# Redesigning a minibinder against a Lachnospiraceae CHC2 zinc finger domain-containing protein

Target, CHC2 zinc finger domain-containing protein: MSIFAKVKERVTAIDAFRYYGIAVNNKGMCCCPFHNDKHPSMKVDNRYHCFACGADGDVIDFVSNYFGLSIIDSVKKLNEDFFLGIEFGYDNGKTYR

Starting minibinder: MTLKEVFDNLMDYMEYLKGKISFYEALDEIAEFIGMTEEQYEKLKKLYEKYGEEFEKKFEKYVEEED

Folding the sequences together gives this model.
Amino acid sequence: MSIFAKVKERVTAIDAFRYYGIAVNNKGMCCCPFHNDKHPSMKVDNRYHCFACGADGDVIDFVSNYFGLSIIDSVKKLNEDFFLGIEFGYDNGKTYR
Amino acid sequence: MTLKEVFDNLMDYMEYLKGKISFYEALDEIAEFIGMTEEQYEKLKKLYEKYGEEFEKKFEKYVEEED
Repeated sequence: MSIFAKVKERVTAIDAFRYYGIAVNNKGMCCCPFHNDKHPSMKVDNRYHCFACGADGDVIDFVSNYFGLSIIDSVKKLNEDFFLGIEFGYDNGKTYR
Repeated sequence: MTLKEVFDNLMDYMEYLKGKISFYEALDEIAEFIGMTEEQYEKLKKLYEKYGEEFEKKFEKYVEEED
């Protein structure tokens, strides 16, 4: 199982939205964080999709776009913030420094 | 990490990138991130050099034969 799959198994887009302070209503709708949205235009569950601007992705895409991080750094952030305990890199990172 | 897990990481990573970088660039980046062995790196690289777009299908067949 890939590291990306391990993260997505543990953290959904809606989990991340709520954790990072984006209000999601009981119908799974939120104001899109990626354009100036005054009413809920984004459906979020395991993925997100904005019907107004077309922003779409999974939890890793969300963190990447919301925080301006690379895909790899987004995975690292989710691992740290949600305490997933996923190990990266081989051995201990001391092979090459 | 097994060769299958390494392959799965590479494929998932490339899916996120959606062609923004080459296979070889994606391979180098994911290799650093997941600690791919030199042997695993060279196997994946050579398979892609040989099969191109068919790389994913050829690898899946290769893994099935290793049971």

Every structure and effect described here was computed with a prediction model, and none was measured.

## Mutant 1

The changes were p.Ile30Phe, on the binder's second helix, and p.Gly35Met, in the following loop. Ile30 had rested on target Phe4, while Gly35 grazed target Gly89 and Tyr90. Predicted affinity was lower, so the starting design remained the incumbent. Phe30 still met Phe4, and Met35 hydrogen-bonded backbone to backbone with target Phe88 and lay against Gly89, Tyr90, Asp91 and Lys94. The binder shifted, however, perhaps to accommodate the added bulk.

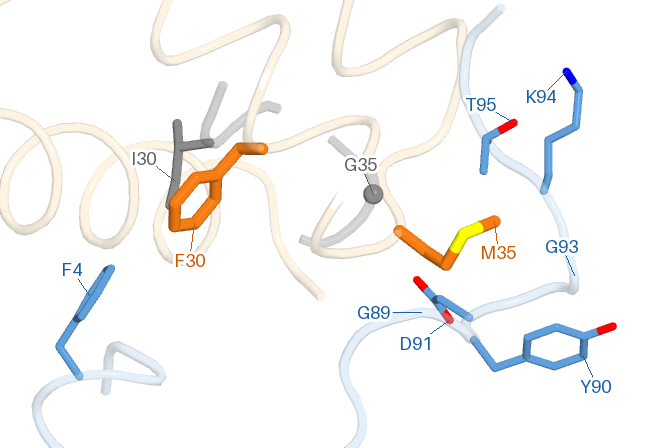
The changes p.Ile30Phe and p.Gly35Met near target Phe4, Gly89 and Tyr90, with old side chains gray, new ones orange and target residues blue. Dashes in these pictures mark polar contacts in a single prediction; the discussion ignores those that don't recur across predictions.

## Mutant 2

On helix 2, p.Glu29Arg and p.Glu32Asp replaced glutamates that brushed target Ile72 and Gly89, respectively. Predicted affinity hardly moved, and the incumbent stayed. Both replacements made only glancing contacts; Arg29 probably suited the hydrophobic Ile72 no better than glutamate had.

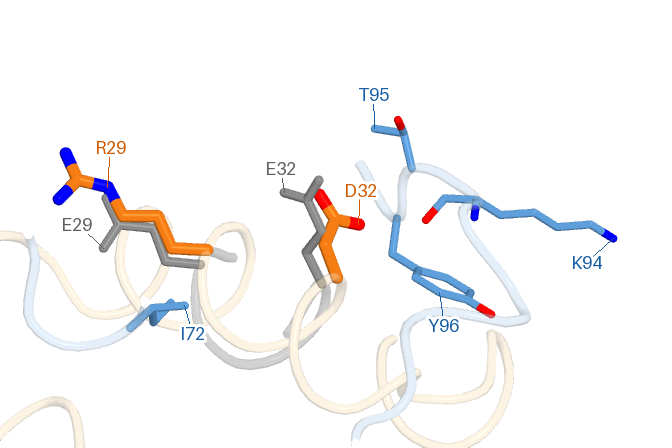
The changes p.Glu29Arg and p.Glu32Asp, with target Ile72, Thr95 and Tyr96.

## Mutant 3

This mutant combined p.Glu29Ile and p.Ile34Val on helix 2. Glu29 had skimmed target Ile72, and Ile34 had leaned on target Ile3. Predicted affinity was higher, and both changes entered the incumbent. Ile29 now packed against Ile72, while Val34 only brushed Ile3. The new hydrophobic pairing plausibly helped, although neither change was tested alone.

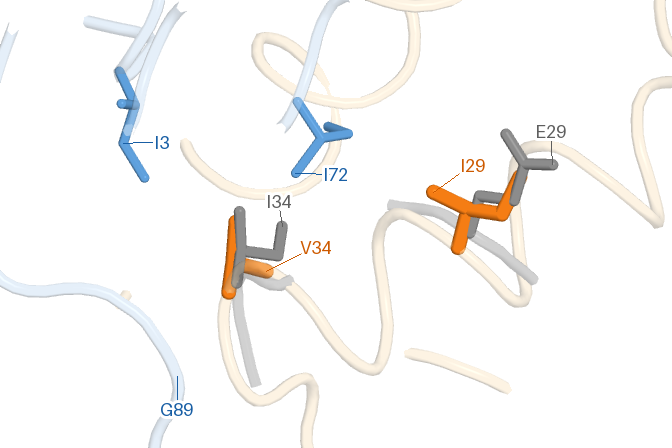
The changes p.Glu29Ile and p.Ile34Val, with target Ile3, Ile72 and Gly89.

## Mutant 4

The change p.Glu38Lys reversed a charge on helix 3, where the glutamate had no lasting target contact. With predicted affinity essentially unchanged, it was not kept. Lys38 merely grazed target Tyr96, suggesting a position too peripheral to matter.

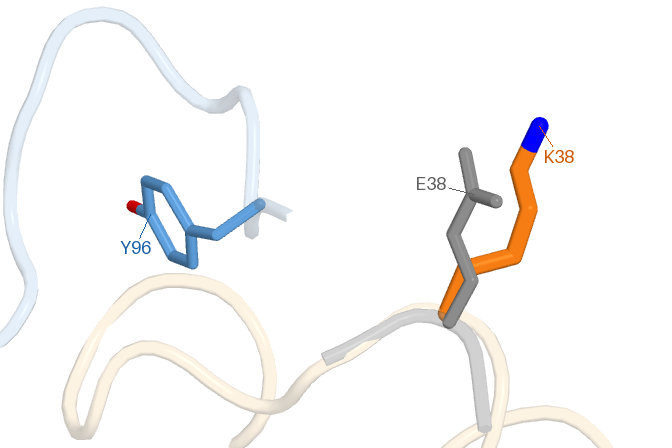
The change p.Glu38Lys, with target Tyr96.

## Mutant 5

Here p.Met1Gly accompanied p.Glu32Asp. The binder's N-terminal Met1 had lightly touched target Ile3, as Glu32 had target Gly89. Predicted affinity was about the same, and the incumbent stood. Neither replacement held a contact, so those touches had probably contributed little.

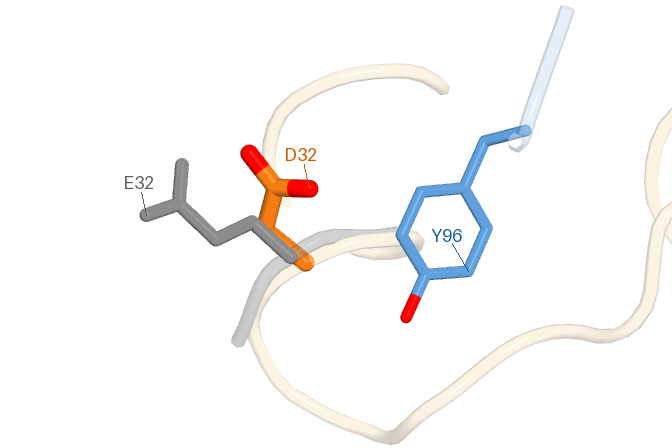
The change p.Glu32Asp, with target Tyr96.

## Mutant 6

The change p.Tyr16Ser, on helix 1, came with the reversion p.Val34Ile. Tyr16 had nestled against target Phe4, Asp58, Ile60, Asp61 and Ile71, hydrogen-bonding to Lys8 and Asp58; Val34 had brushed target Ile3, Gly89 and Tyr90. The pair gave lower predicted affinity and was dropped. Ile34 regained its packing on Ile3, but Ser16 scarcely reached Phe4 and Ile71. Losing the tyrosine's ring and hydrogen bonds was the likelier cause.

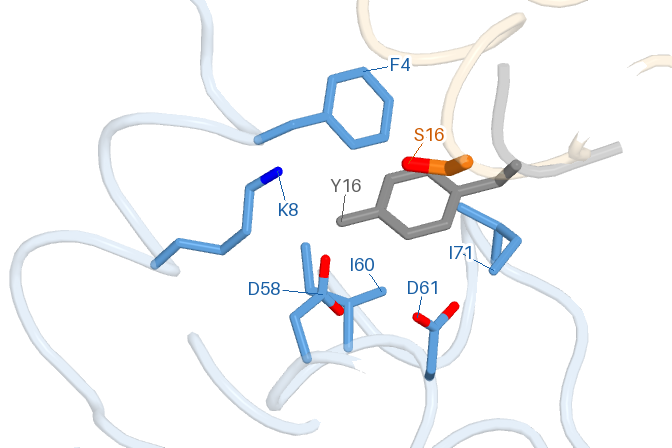
The change p.Tyr16Ser, with target Phe4, Lys8, Asp58, Ile60, Asp61 and Ile71.

## Mutant 7

On helix 4, p.Glu64Ala replaced a glutamate with no steady target contact. Predicted affinity came out higher, and this mutant became the incumbent. Ala64 made no steady contact either, so the interface did not explain the gain. Alanine's preference for helices may have played a part.

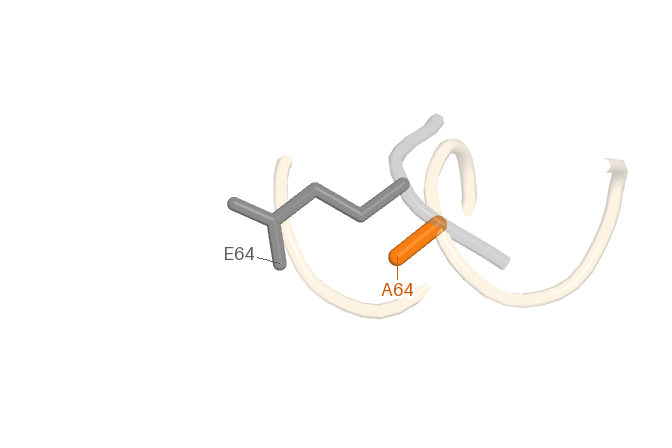
The change p.Glu64Ala, with no target residue close enough to draw.

## Mutant 8

The change p.Glu38Lys returned in the new incumbent, whose Glu38 skimmed target Thr95. It left predicted affinity level and was set aside. Lys38 held no contact, again suggesting that this charge mattered little.

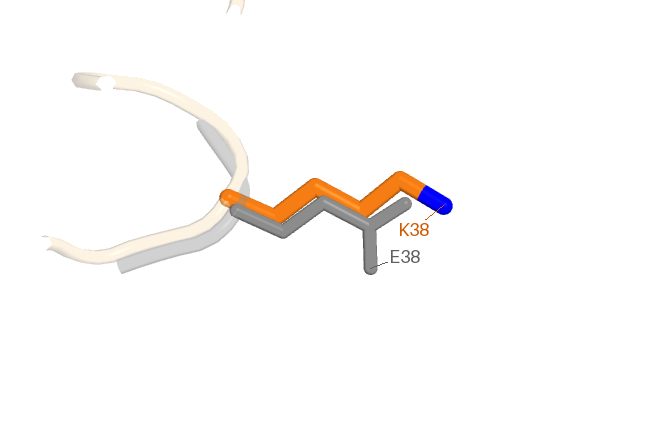
The change p.Glu38Lys, with no target residue near enough to show.

## Mutant 9

Next came p.Phe33Leu and p.Gly35Ala, around the end of helix 2. Phe33 had contacted target Ile3, Phe4, Ile72, Val75, Lys76 and Phe88, with a backbone hydrogen bond to Gly89; Gly35 had grazed target Gly89 and Thr95. Higher predicted affinity made this the incumbent. Leu33 kept Ile3, Ile72, Phe88 and the backbone bond, while Ala35 settled against Gly89. Leucine may have fitted the hydrophobic patch more comfortably, or alanine may have steadied the loop; the two were not separated.

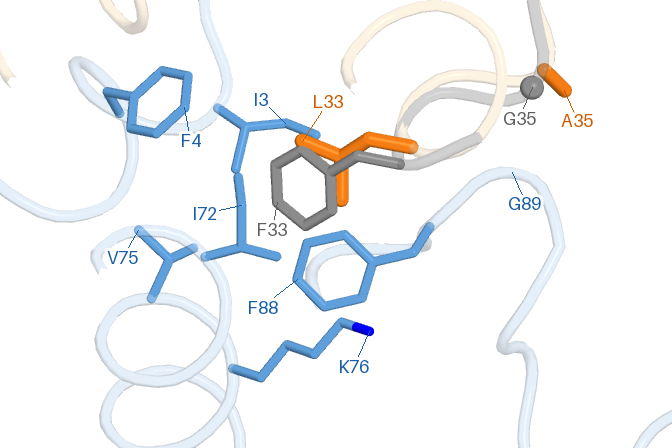
The changes p.Phe33Leu and p.Gly35Ala, with target Ile3, Ile72, Phe88 and Gly89.

## Mutant 10

With p.Tyr16Arg, a flexible cation replaced the ring that lay against target Phe4, Ile60 and Ile71 and hydrogen-bonded to Lys8 and Asp58. Predicted affinity was lower, and Tyr16 stayed. Arg16 formed salt bridges with target Asp58 and Asp61, but lost Phe4 and brought its positive charge close to Lys8. The salt bridges apparently could not repay those costs.

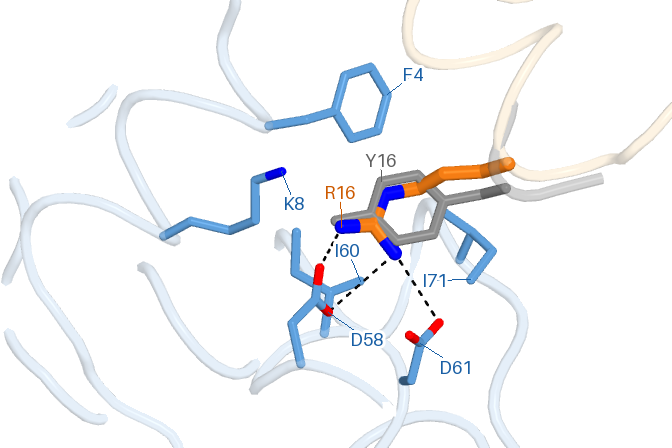
The change p.Tyr16Arg, with target Phe4, Lys8, Asp58 and Asp61.

## Mutant 11

The change p.Val34Phe enlarged a residue that lightly touched target Ile3 and Gly89. It was discarded for lower predicted affinity. Phe34 packed against Ile3, but binder Leu33 lost that partner while gaining target Tyr96, and binder Ile30 lost target Phe4. The ring seemed to displace its neighbours.

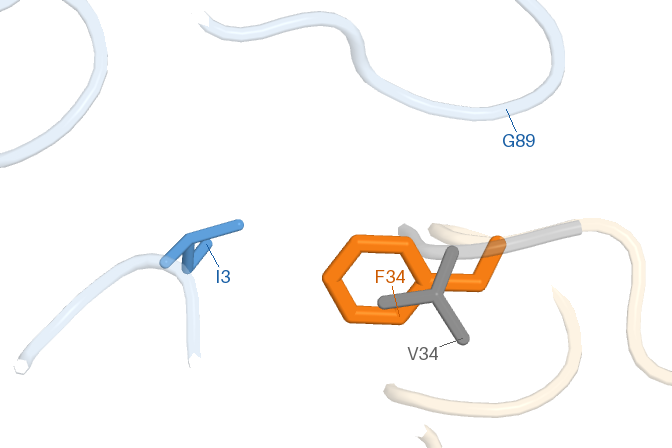
The change p.Val34Phe, with target Ile3 and Gly89.

## Mutant 12

At the same position, p.Val34Glu put a carboxylate where valine had brushed target Ile3 and Gly89. Predicted affinity was far lower, and the incumbent remained. The binder could not be placed reliably, so no new contacts could be read. A charge beside the hydrophobic Ile3 was probably costly.

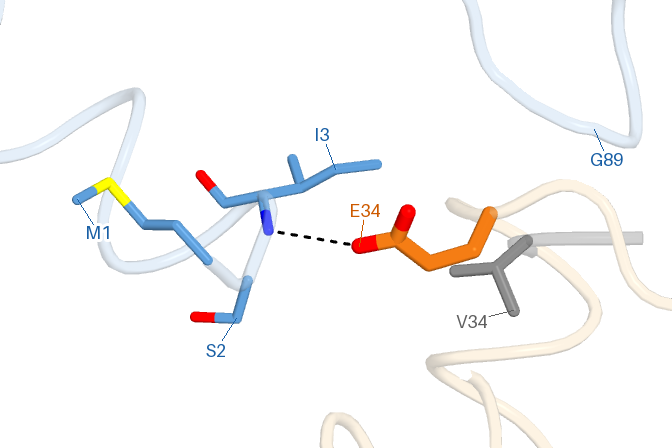
The change p.Val34Glu, with target Met1, Ser2, Ile3 and Gly89.

## Mutant 13

On helix 1, p.Asn9Ala was paired with p.Tyr16Phe. Asn9 had rested on target Ser2 and hydrogen-bonded to the Ile3 backbone, while Tyr16 had hydrogen-bonded to target Lys8 and Asp58. Much lower predicted affinity ruled the pair out. No trustworthy binding arrangement emerged. Both changes removed hydrogen-bonding groups that may have positioned the helix, but their shares of the loss were unknown.

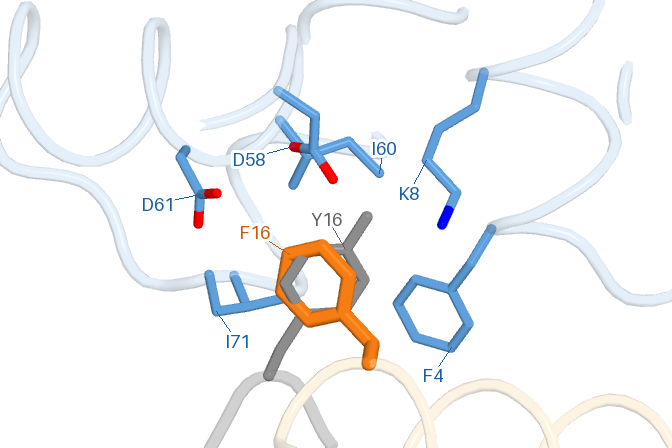
The change p.Tyr16Phe, with target Phe4, Lys8 and Asp58.

## Mutant 14

The changes were p.Glu5Met, on helix 1, and p.Glu32Lys. Glu5 had skimmed target Met1, and Glu32 by now lay against target Tyr90. Predicted affinity was comparable, leaving the incumbent in place. Met5 and Lys32 touched the target only lightly, and binder Leu33 picked up target Phe4. Neither acidic charge appeared essential.

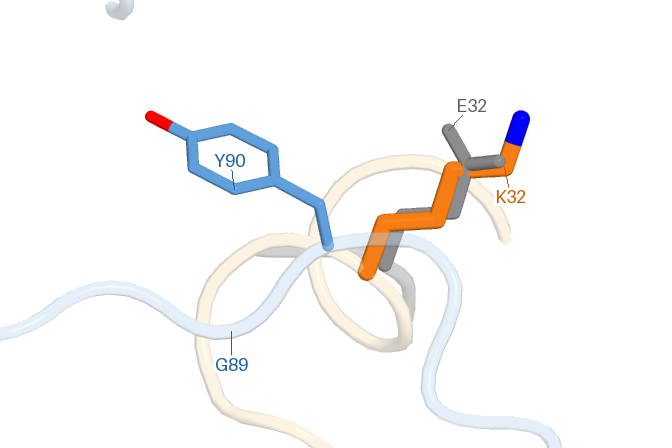
The change p.Glu32Lys, with target Gly89 and Tyr90.

## Mutant 15

This mutant carried p.Glu32Trp and p.Val34Ser. Glu32 had leaned on target Tyr90, and Val34 had grazed target Ile3 and Gly89. Predicted affinity was far lower, so neither was kept. Trp32 packed against Tyr90 and added a backbone hydrogen bond to it, but Ser34 lost Ile3 and binder Ile30 left target Phe4. Either the polar serine or the bulky tryptophan could have unsettled the hydrophobic packing.

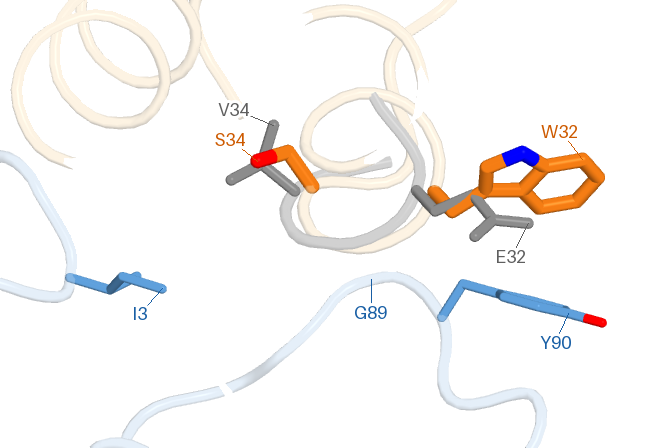
The changes p.Glu32Trp and p.Val34Ser, with target Ile3, Gly89 and Tyr90.

## Mutant 16

On helix 1, p.Leu17Asp replaced a leucine that just reached target Ile71. The result was much lower predicted affinity, and Leu17 was retained. Asp17 made no steady contact. So small a contact loss hardly explained the effect; aspartate, a poor helix former, may have disturbed the helix beside binder Tyr16.

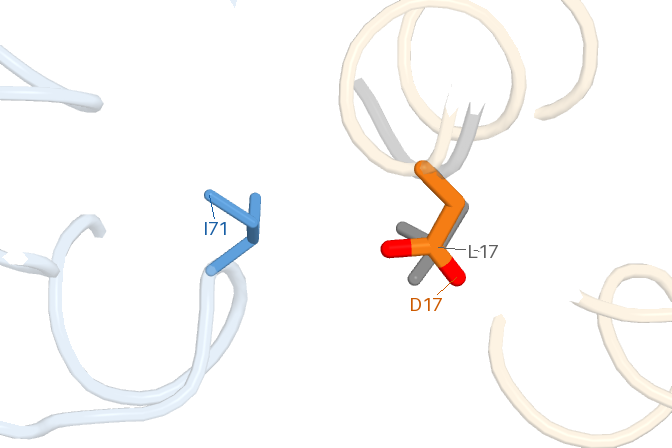
The change p.Leu17Asp, with target Ile71.

## Mutant 17

The change p.Val34His introduced a polar ring where valine had skimmed target Ile3 and Gly89. Predicted affinity fell far lower, and the incumbent held. His34 met Ile3, but binder Ile30 and Leu33 lost target Phe4 and Ile3, respectively. This repeated the displacement seen with phenylalanine, and polarity probably added to the penalty.

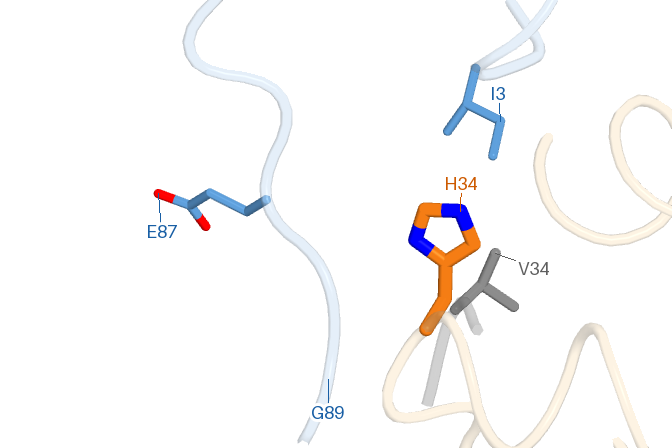
The change p.Val34His, with target Ile3, Glu87 and Gly89.

## Mutant 18

Helix 1 received p.Glu5Asn and p.Asp12Lys. Glu5 had brushed target Met1, whereas Asp12 had hydrogen-bonded to target Ser2 and rested against Ser2 and Phe4. Predicted affinity was much lower, and both were rejected. Asn5 remained peripheral. Lys12 kept Phe4 but lost the hydrogen bond and approached the like charge of target Lys8, making it the likelier cause.

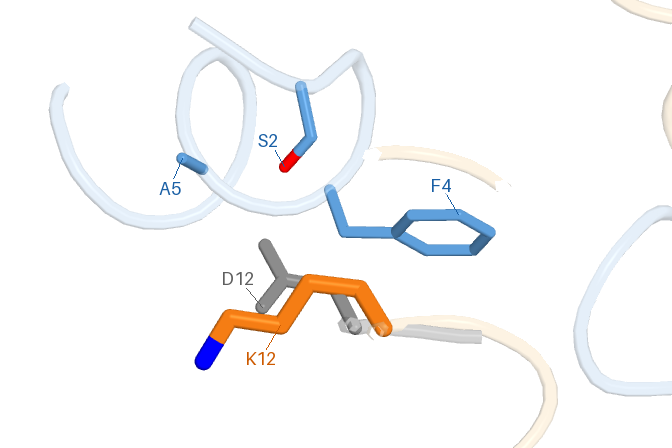
The change p.Asp12Lys, with target Ser2, Phe4 and Ala5.

## Mutant 19

Here p.Tyr16Thr joined the reversion p.Leu33Phe. Tyr16 had spanned target Phe4, Lys8, Asp58, Ile60, Asp61 and Ile71; Leu33 had sat against target Ile3, Ile72 and Phe88. With far lower predicted affinity, the mutant was not adopted. Phe33 kept leucine's contacts and added target Lys76, whereas Thr16 retained only Ile71. Since earlier incumbents had carried Phe33, the missing tyrosine probably accounted for most of the loss.

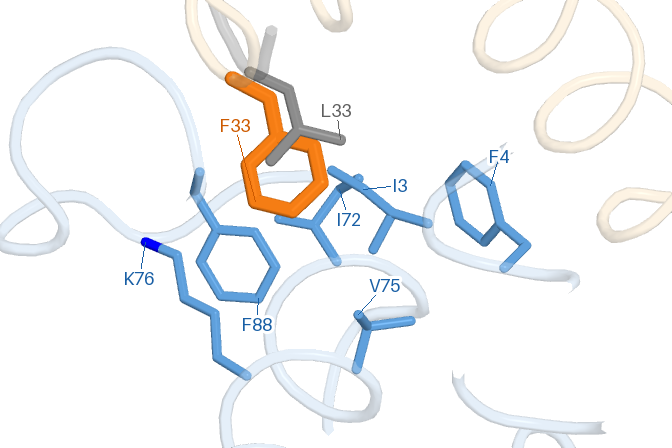
The change p.Leu33Phe, with target Ile3, Ile72, Lys76 and Phe88.

## What the predictions favor

The best design was mutant 9: MTLKEVFDNLMDYMEYLKGKISFYEALDIIAELVAMTEEQYEKLKKLYEKYGEEFEKKFEKYVAEED

It carried p.Glu29Ile, p.Phe33Leu, p.Ile34Val, p.Gly35Ala and p.Glu64Ala, with a confidently modelled interface and far higher predicted affinity than the start.

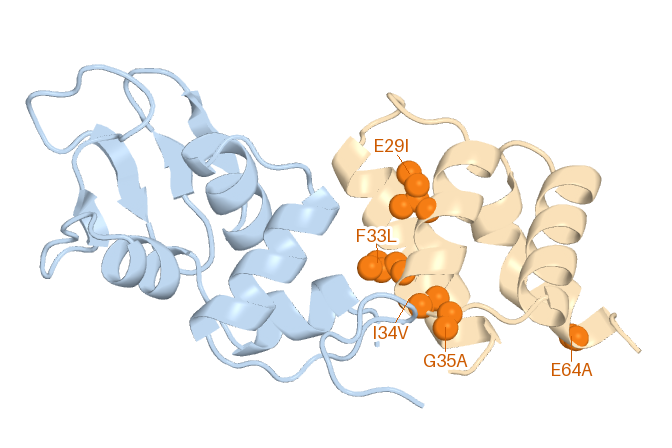
The final complex, with the target pale blue, the binder pale orange and side chains differing from the start as orange spheres.

On helix 1, the predictions favored Tyr16, whose ring and hydroxyl suited the mixed hydrophobic and charged site around target Phe4, Ile71, Lys8 and Asp58. They also supported keeping Asn9 and Asp12 as hydrogen-bond partners for the target's N-terminus, and Leu17. Binder Tyr13, never varied, covered target Phe4, Ile71 and Ile72.

On helix 2, they favored aliphatic residues, namely Ile29, Ile30, Leu33 and Val34, facing target Ile3, Phe4, Ile72 and Phe88, followed by a small Ala35 against target Gly89. Ala64 helped for reasons the contacts left unexplained, and binder positions 5, 32 and 38 tolerated some variation.

The predictions argued against rings or polar groups at binder position 34, any of the tested replacements for Tyr16, aspartate at 17, and positive charge near target Lys8.